# Design review of a minibinder for 2-deoxy-D-gluconate 3-dehydrogenase

The target was 2-deoxy-D-gluconate 3-dehydrogenase from leotiomyceta.

Target sequence: MCREFAAYLLARDASEFPGGRRGSIINVGSLLTFQGGITVPAYAASKGGIGQLTKALSNDWLAKGINVNAIAPGYIATDMNTALIADADRNAGIMARIPAGRWGKPEDFKGAVVYLASQASSYVSGEVLTVDGGWMGR

Starting binder: MDILVDIEVLNSSYLDSAMEFAIVLAKELLANGYVNVAAAITVLYDEDDPDDEGSPLEVRLNYDGGELIIERRRR

In silico complex, binder last:
Amino acid sequence: MCREFAAYLLARDASEFPGGRRGSIINVGSLLTFQGGITVPAYAASKGGIGQLTKALSNDWLAKGINVNAIAPGYIATDMNTALIADADRNAGIMARIPAGRWGKPEDFKGAVVYLASQASSYVSGEVLTVDGGWMGR
Amino acid sequence: MDILVDIEVLNSSYLDSAMEFAIVLAKELLANGYVNVAAAITVLYDEDDPDDEGSPLEVRLNYDGGELIIERRRR
């Protein structure tokens, strides 16, 4: 997907991109929450594949006007994990480890995605932005 | 400027949650004036074909004139 998108951008005339910036790729890391009750640790590999891929793609494309960054989410509340949220013991264990004191939600990522799309982040590339309510920082 | 949001999920059981997430993010980008927004979902492990060499299922969401277009393909 990313290579197809980059190829599309690079085939277009440079005059379409004043200032040289052609596009932004934002890789959102695996939603490794307790969605669906399957225990896959959320973002256990923040240094894992998405981070290394993001750096590799940034190295390939930033000089060509394509920023490549990632967002690493924490625990996100979805309709599929309502039973987990209602499980007082499991929820209390998870909540005790999230400094923000709540599950994340898709709306918590709106600012991050707009920032990484915008000109305000033009010097930001190859980066993994953690949006996890403070989870990793404990 | 063109934007790709690529969302990675472990397996197909997270697909509905990932689509909700992609729609929220794509709509916010459109509301901020970005007109060329694509969202894609990459499924790492396809539960429907465990013998596949881990080839991802790709789901593409494109906004065209304010209409969400969903394309589903297997690799």

All structures and outcomes were computed predictions, not measurements.

## D to Y at position 2

Introducing this swap raised the binder's predicted affinity, and the candidate became the incumbent. On the first strand, D2 had touched target F5 and L9 and formed a salt bridge with R12. Y2 hydrogen-bonded to R12 instead and extended the packing to target Y8, R12 and F17. Its ring probably covered this largely hydrophobic patch better than a short acid could.

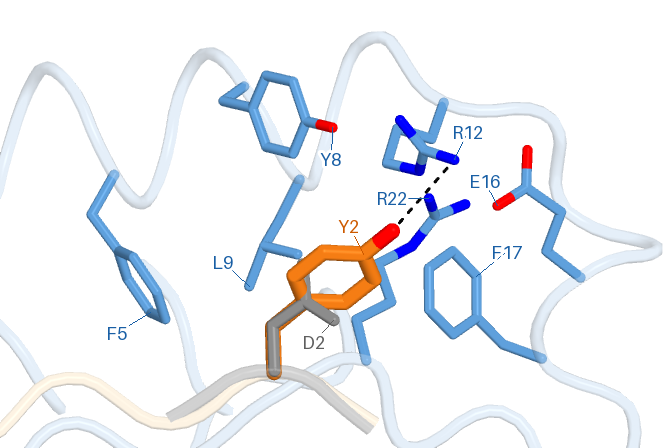
D to Y at position 2, old side chain gray and new orange, with target F5, Y8, L9, R12, E16, F17 and R22 in blue. Each close-up shows one of several predicted models, with close polar atoms joined by dashes; the text goes by what most predictions agree on, which may be fewer bonds.

## Y to L at position 2, L to A at 25, E to I at 28

Per the model, these swaps lowered affinity sharply, so the incumbent stayed. L2 lost target Y8, R12 and F17. On the binder's helix, A25 lost target F109 and only grazed V113, while I28 touched target K110 without the former salt bridge. Any of these losses could have contributed.

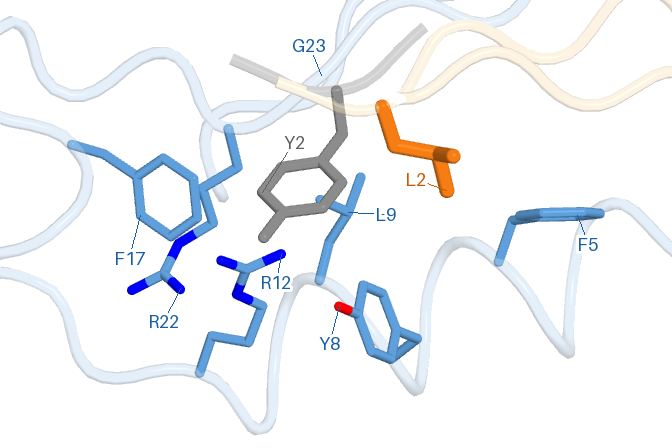
Y to L at position 2, with target F5, Y8, L9, R12, F17, R22 and G23.

## I to Q at position 3, I to V at 7, L to S at 29

Predicted affinity after these swaps stood far below the incumbent's, and they were dropped. I3 had rested on target A117, I7 on V28, and L29 on V113 and V114. Shrinking these hydrophobic side chains or making them polar plausibly hurt, but the candidate could not be placed reliably enough to read its contacts.

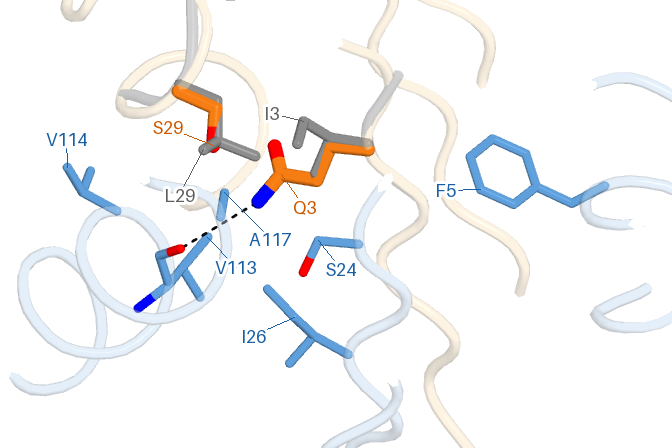
I to Q at position 3 and L to S at 29, with target F5, S24, I26, V113, V114 and A117.

## D to S at position 6, S to E at 17, F to I at 21

The modelled interaction was essentially unaffected, and the incumbent remained. S6 preserved the backbone hydrogen bonds to target I26 and V28, and E17 reached target M80 as well as T78. I21 exchanged target V28 and F109 for L31 while keeping P106.

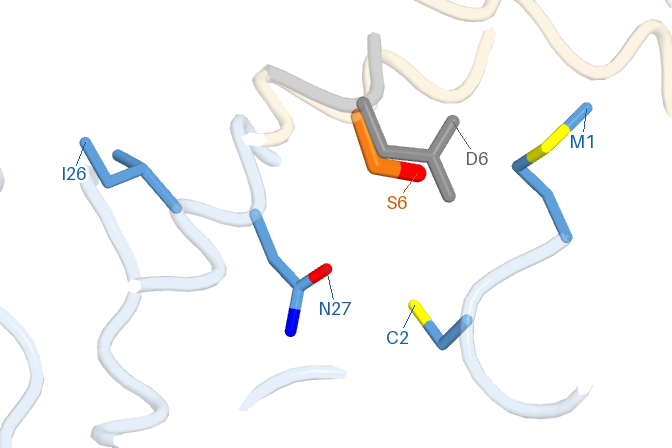
D to S at position 6, with target M1, C2, I26 and N27.

## Y to L at position 2, S to Y at 13, R to K at 73

Predicted binding dropped with these swaps, and none was kept. L2 no longer reached target R12, and K73, on the fourth strand, gave up a salt bridge to target E4. Closer packing of Y13 against target M80 apparently did not compensate.

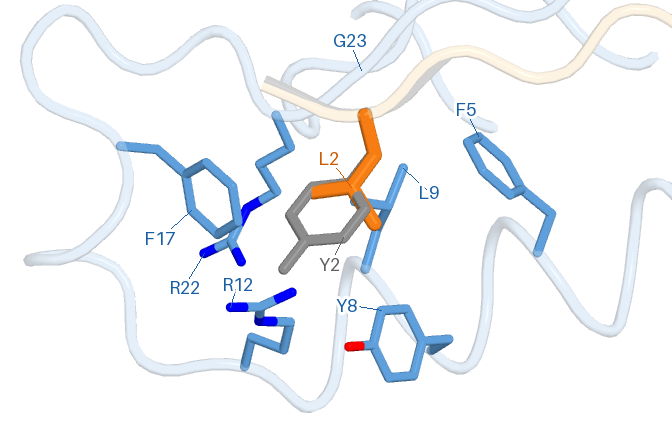
Y to L at position 2, with target F5, Y8, L9, R12, F17, R22 and G23.

## Y to L at position 2, A to S at 38, E to P at 58

Introducing these swaps lowered predicted affinity, leaving the incumbent in place. L2 kept tyrosine's packing partners, though not its hydrogen bond to target R12. Position 38 remained off the interface, and P58 replaced a hydrogen bond to target M1 with packing. Losing the ring may have mattered, as may putting proline, which lacks a backbone hydrogen-bond donor, in a strand.

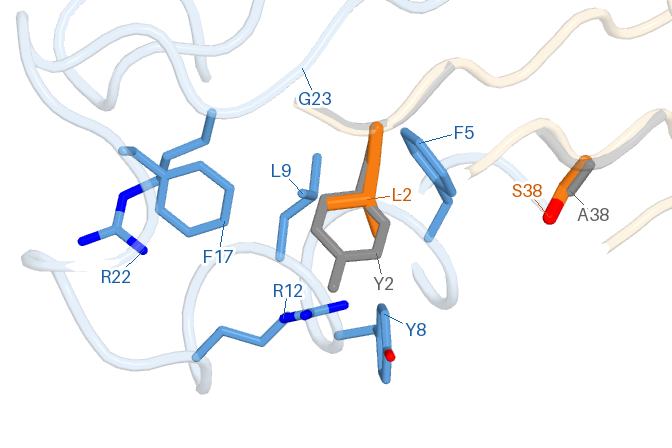
Y to L at position 2 and A to S at 38, with target F5, Y8, L9, R12, F17, R22 and G23.

## D to G at position 6, E to L at 28, R to P at 73

Per the model, this combination probably lowered affinity, and it was set aside. G6 kept its backbone pairing, but L28 and P73 lost the salt bridges to target K110 and E4, respectively. Binder L25 also slipped off target F109, and L29 off V114, suggesting a less well seated helix.

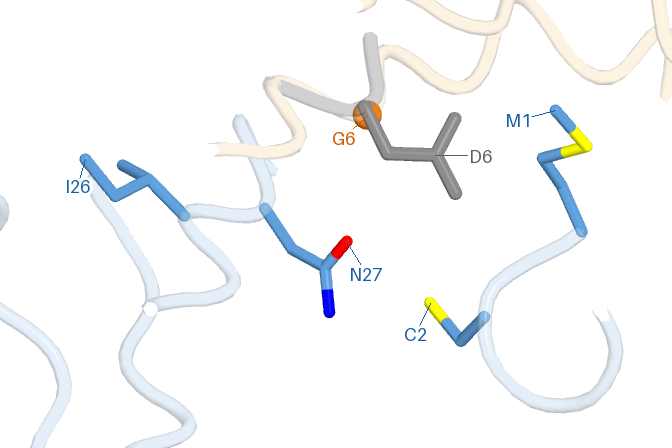
D to G at position 6, with target M1, C2, I26 and N27.

## Y to F at position 2

Predicted affinity after this swap stood about level with the incumbent's, and Y2 stayed. F2 touched the same five target residues without hydrogen-bonding to R12. The ring therefore seemed to matter more than the hydroxyl.

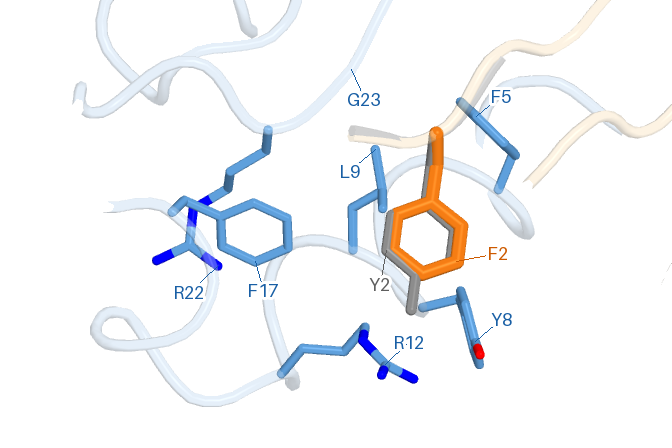
Y to F at position 2, with target F5, Y8, L9, R12, F17, R22 and G23.

## I to V at position 3, S to D at 17, P to T at 56

The computed interaction was little affected, so the incumbent held. V3 still touched target A117, and loop position 56 stayed out of contact. D17 added hydrogen bonds to target T78 and the backbone of D79 and M80, perhaps offset by repulsion from D79.

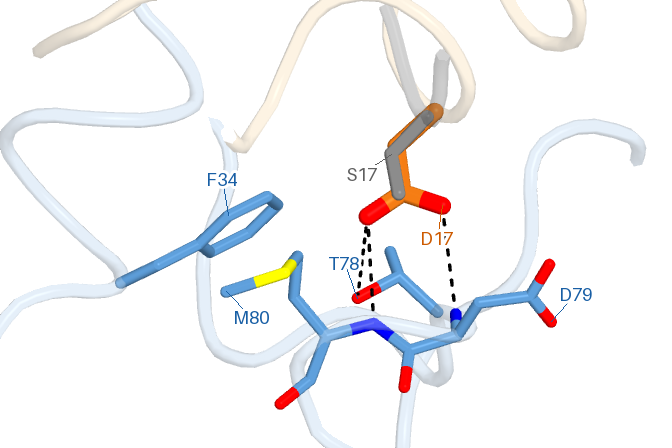
S to D at position 17, with target F34, T78, D79 and M80.

## L to Q at position 25

Predicted binding stayed level, and the candidate was not adopted. Q25 retained leucine's packing against target F109 and V113 and added hydrogen bonds to the backbone of P106 and K110. These may have just repaid the cost of burying a polar amide.

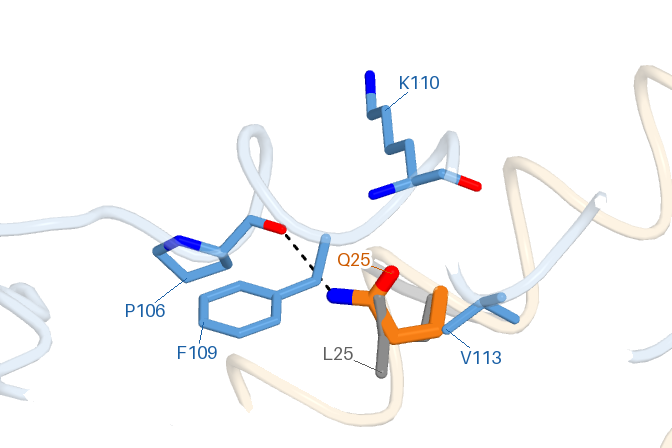
L to Q at position 25, with target P106, F109, K110 and V113.

## F to V at position 21

Introducing valine kept predicted affinity about the same, and F21 remained. V21 held target P106 but lost V28 and F109. New contacts from binder D16 to target M80, and from binder E20 to target T78 and D79, may have compensated.

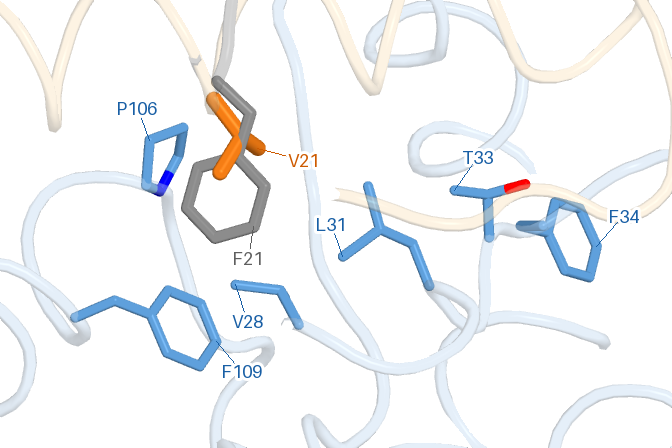
F to V at position 21, with target V28, L31, T33, F34, P106 and F109.

## L to M at position 10, R to M at 60, R to K at 73

Per the model, these swaps probably did not alter affinity, and the incumbent stayed. Loop position 10 only brushed the target either way. Both arginines' salt bridges to target E4 disappeared, suggesting that they contributed little.

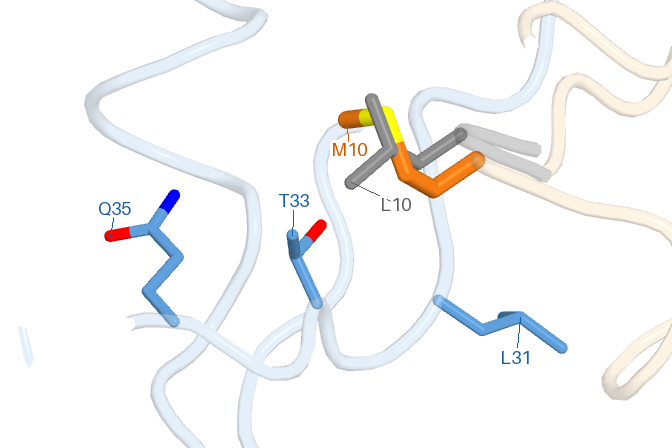
L to M at position 10, with target L31, T33 and Q35.

## A to L at position 26

Predicted affinity after this swap stood above the incumbent's, and L26 was carried forward. Neither residue at this helix position made steady target contact, so the contacts did not explain the gain. Leucine may have improved the binder's internal packing.

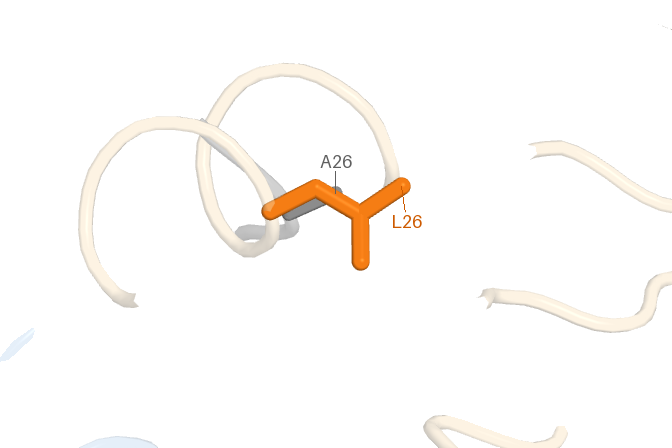
A to L at position 26, with no target residue near enough to draw.

## Y to E at position 14, L to Q at 25, R to K at 60

The modelled interaction benefited, making this candidate the incumbent. E14 gave up packing against target F34 and Q35, Q25 again bonded to the backbone of target P106 and K110, and K60 kept contact with target M1. Binder D16, S17 and E20 gained contacts around target T78 and M80. The helix may have settled more favorably, but no single swap could be credited.

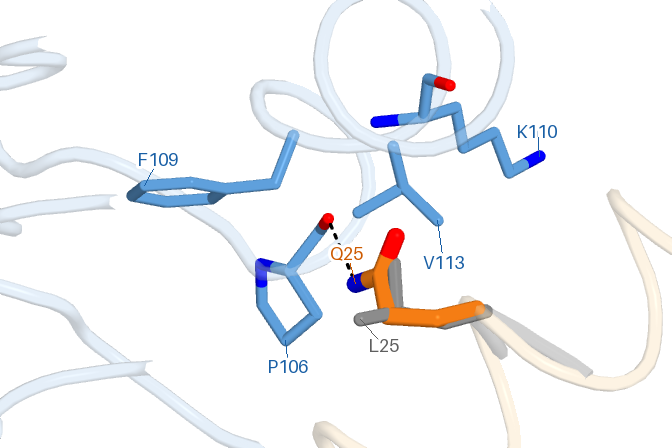
L to Q at position 25, with target P106, F109, K110 and V113.

## E to R at position 14, S to T at 17, L to A at 29

Predicted binding dropped, and the swaps were discarded. R14 gained hydrogen bonds to the backbone of target F34 and Q35, but T17 lost serine's bond to target T78, and A29 lost target V113 and V114. Binder E8 also lost its backbone pairing with target V28. The missing leucine was a plausible cause, though not isolated.

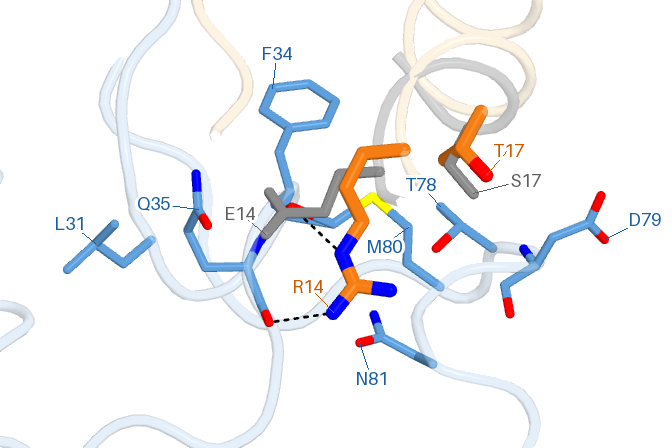
S to T at position 17 and E to R at 14, with target L31, F34, Q35, T78, D79, M80 and N81.

## D to S at position 6

Introducing serine left predicted affinity about unchanged, and D6 stayed. S6 lost contact with target C2 but kept the backbone bonds to I26 and V28, which seemed to be this position's main contribution.

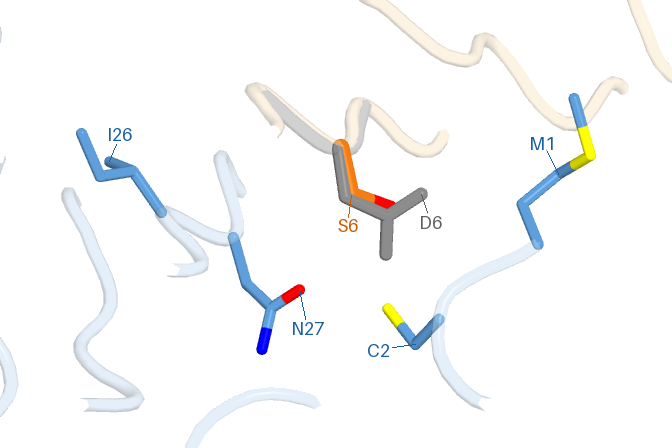
D to S at position 6, with target M1, C2, I26 and N27.

## The final design and what the predictions favored

The best design carried Y2, E14, Q25, L26 and K60. It ranked far above the start, with a confidently predicted interface.

Final binder: MYILVDIEVLNSSELDSAMEFAIVQLKELLANGYVNVAAAITVLYDEDDPDDEGSPLEVKLNYDGGELIIERRRR

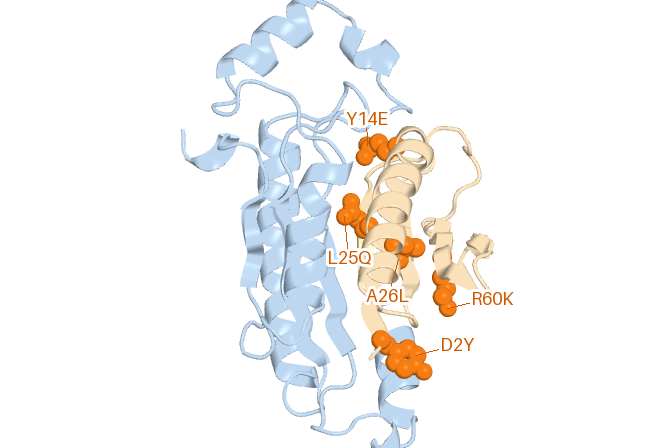
The final complex, target pale blue and binder pale orange, with side chains that differ from the start as orange spheres.

The predictions favored a first strand paired with the target's backbone through binder positions 2, 4, 6 and 8, with an aromatic ring at 2 and hydrophobic side chains retained at 3, 4 and 7. On the helix, they favored leucine or glutamine at 25 against target F109 and V113, leucine at 26, glutamate at 28 beside target K110, and leucine at 29 against target V113 and V114. Support for the last two came only from combined swaps.

Serine at 6, smaller hydrophobic residues at 21 and loss of the salt bridges to target E4 were tolerated. The predictions argued against aspartate at 2 and, less certainly because other swaps accompanied them, against leucine at 2, small side chains at 25 or 29, hydrophobic replacements at 28 and proline in the strands.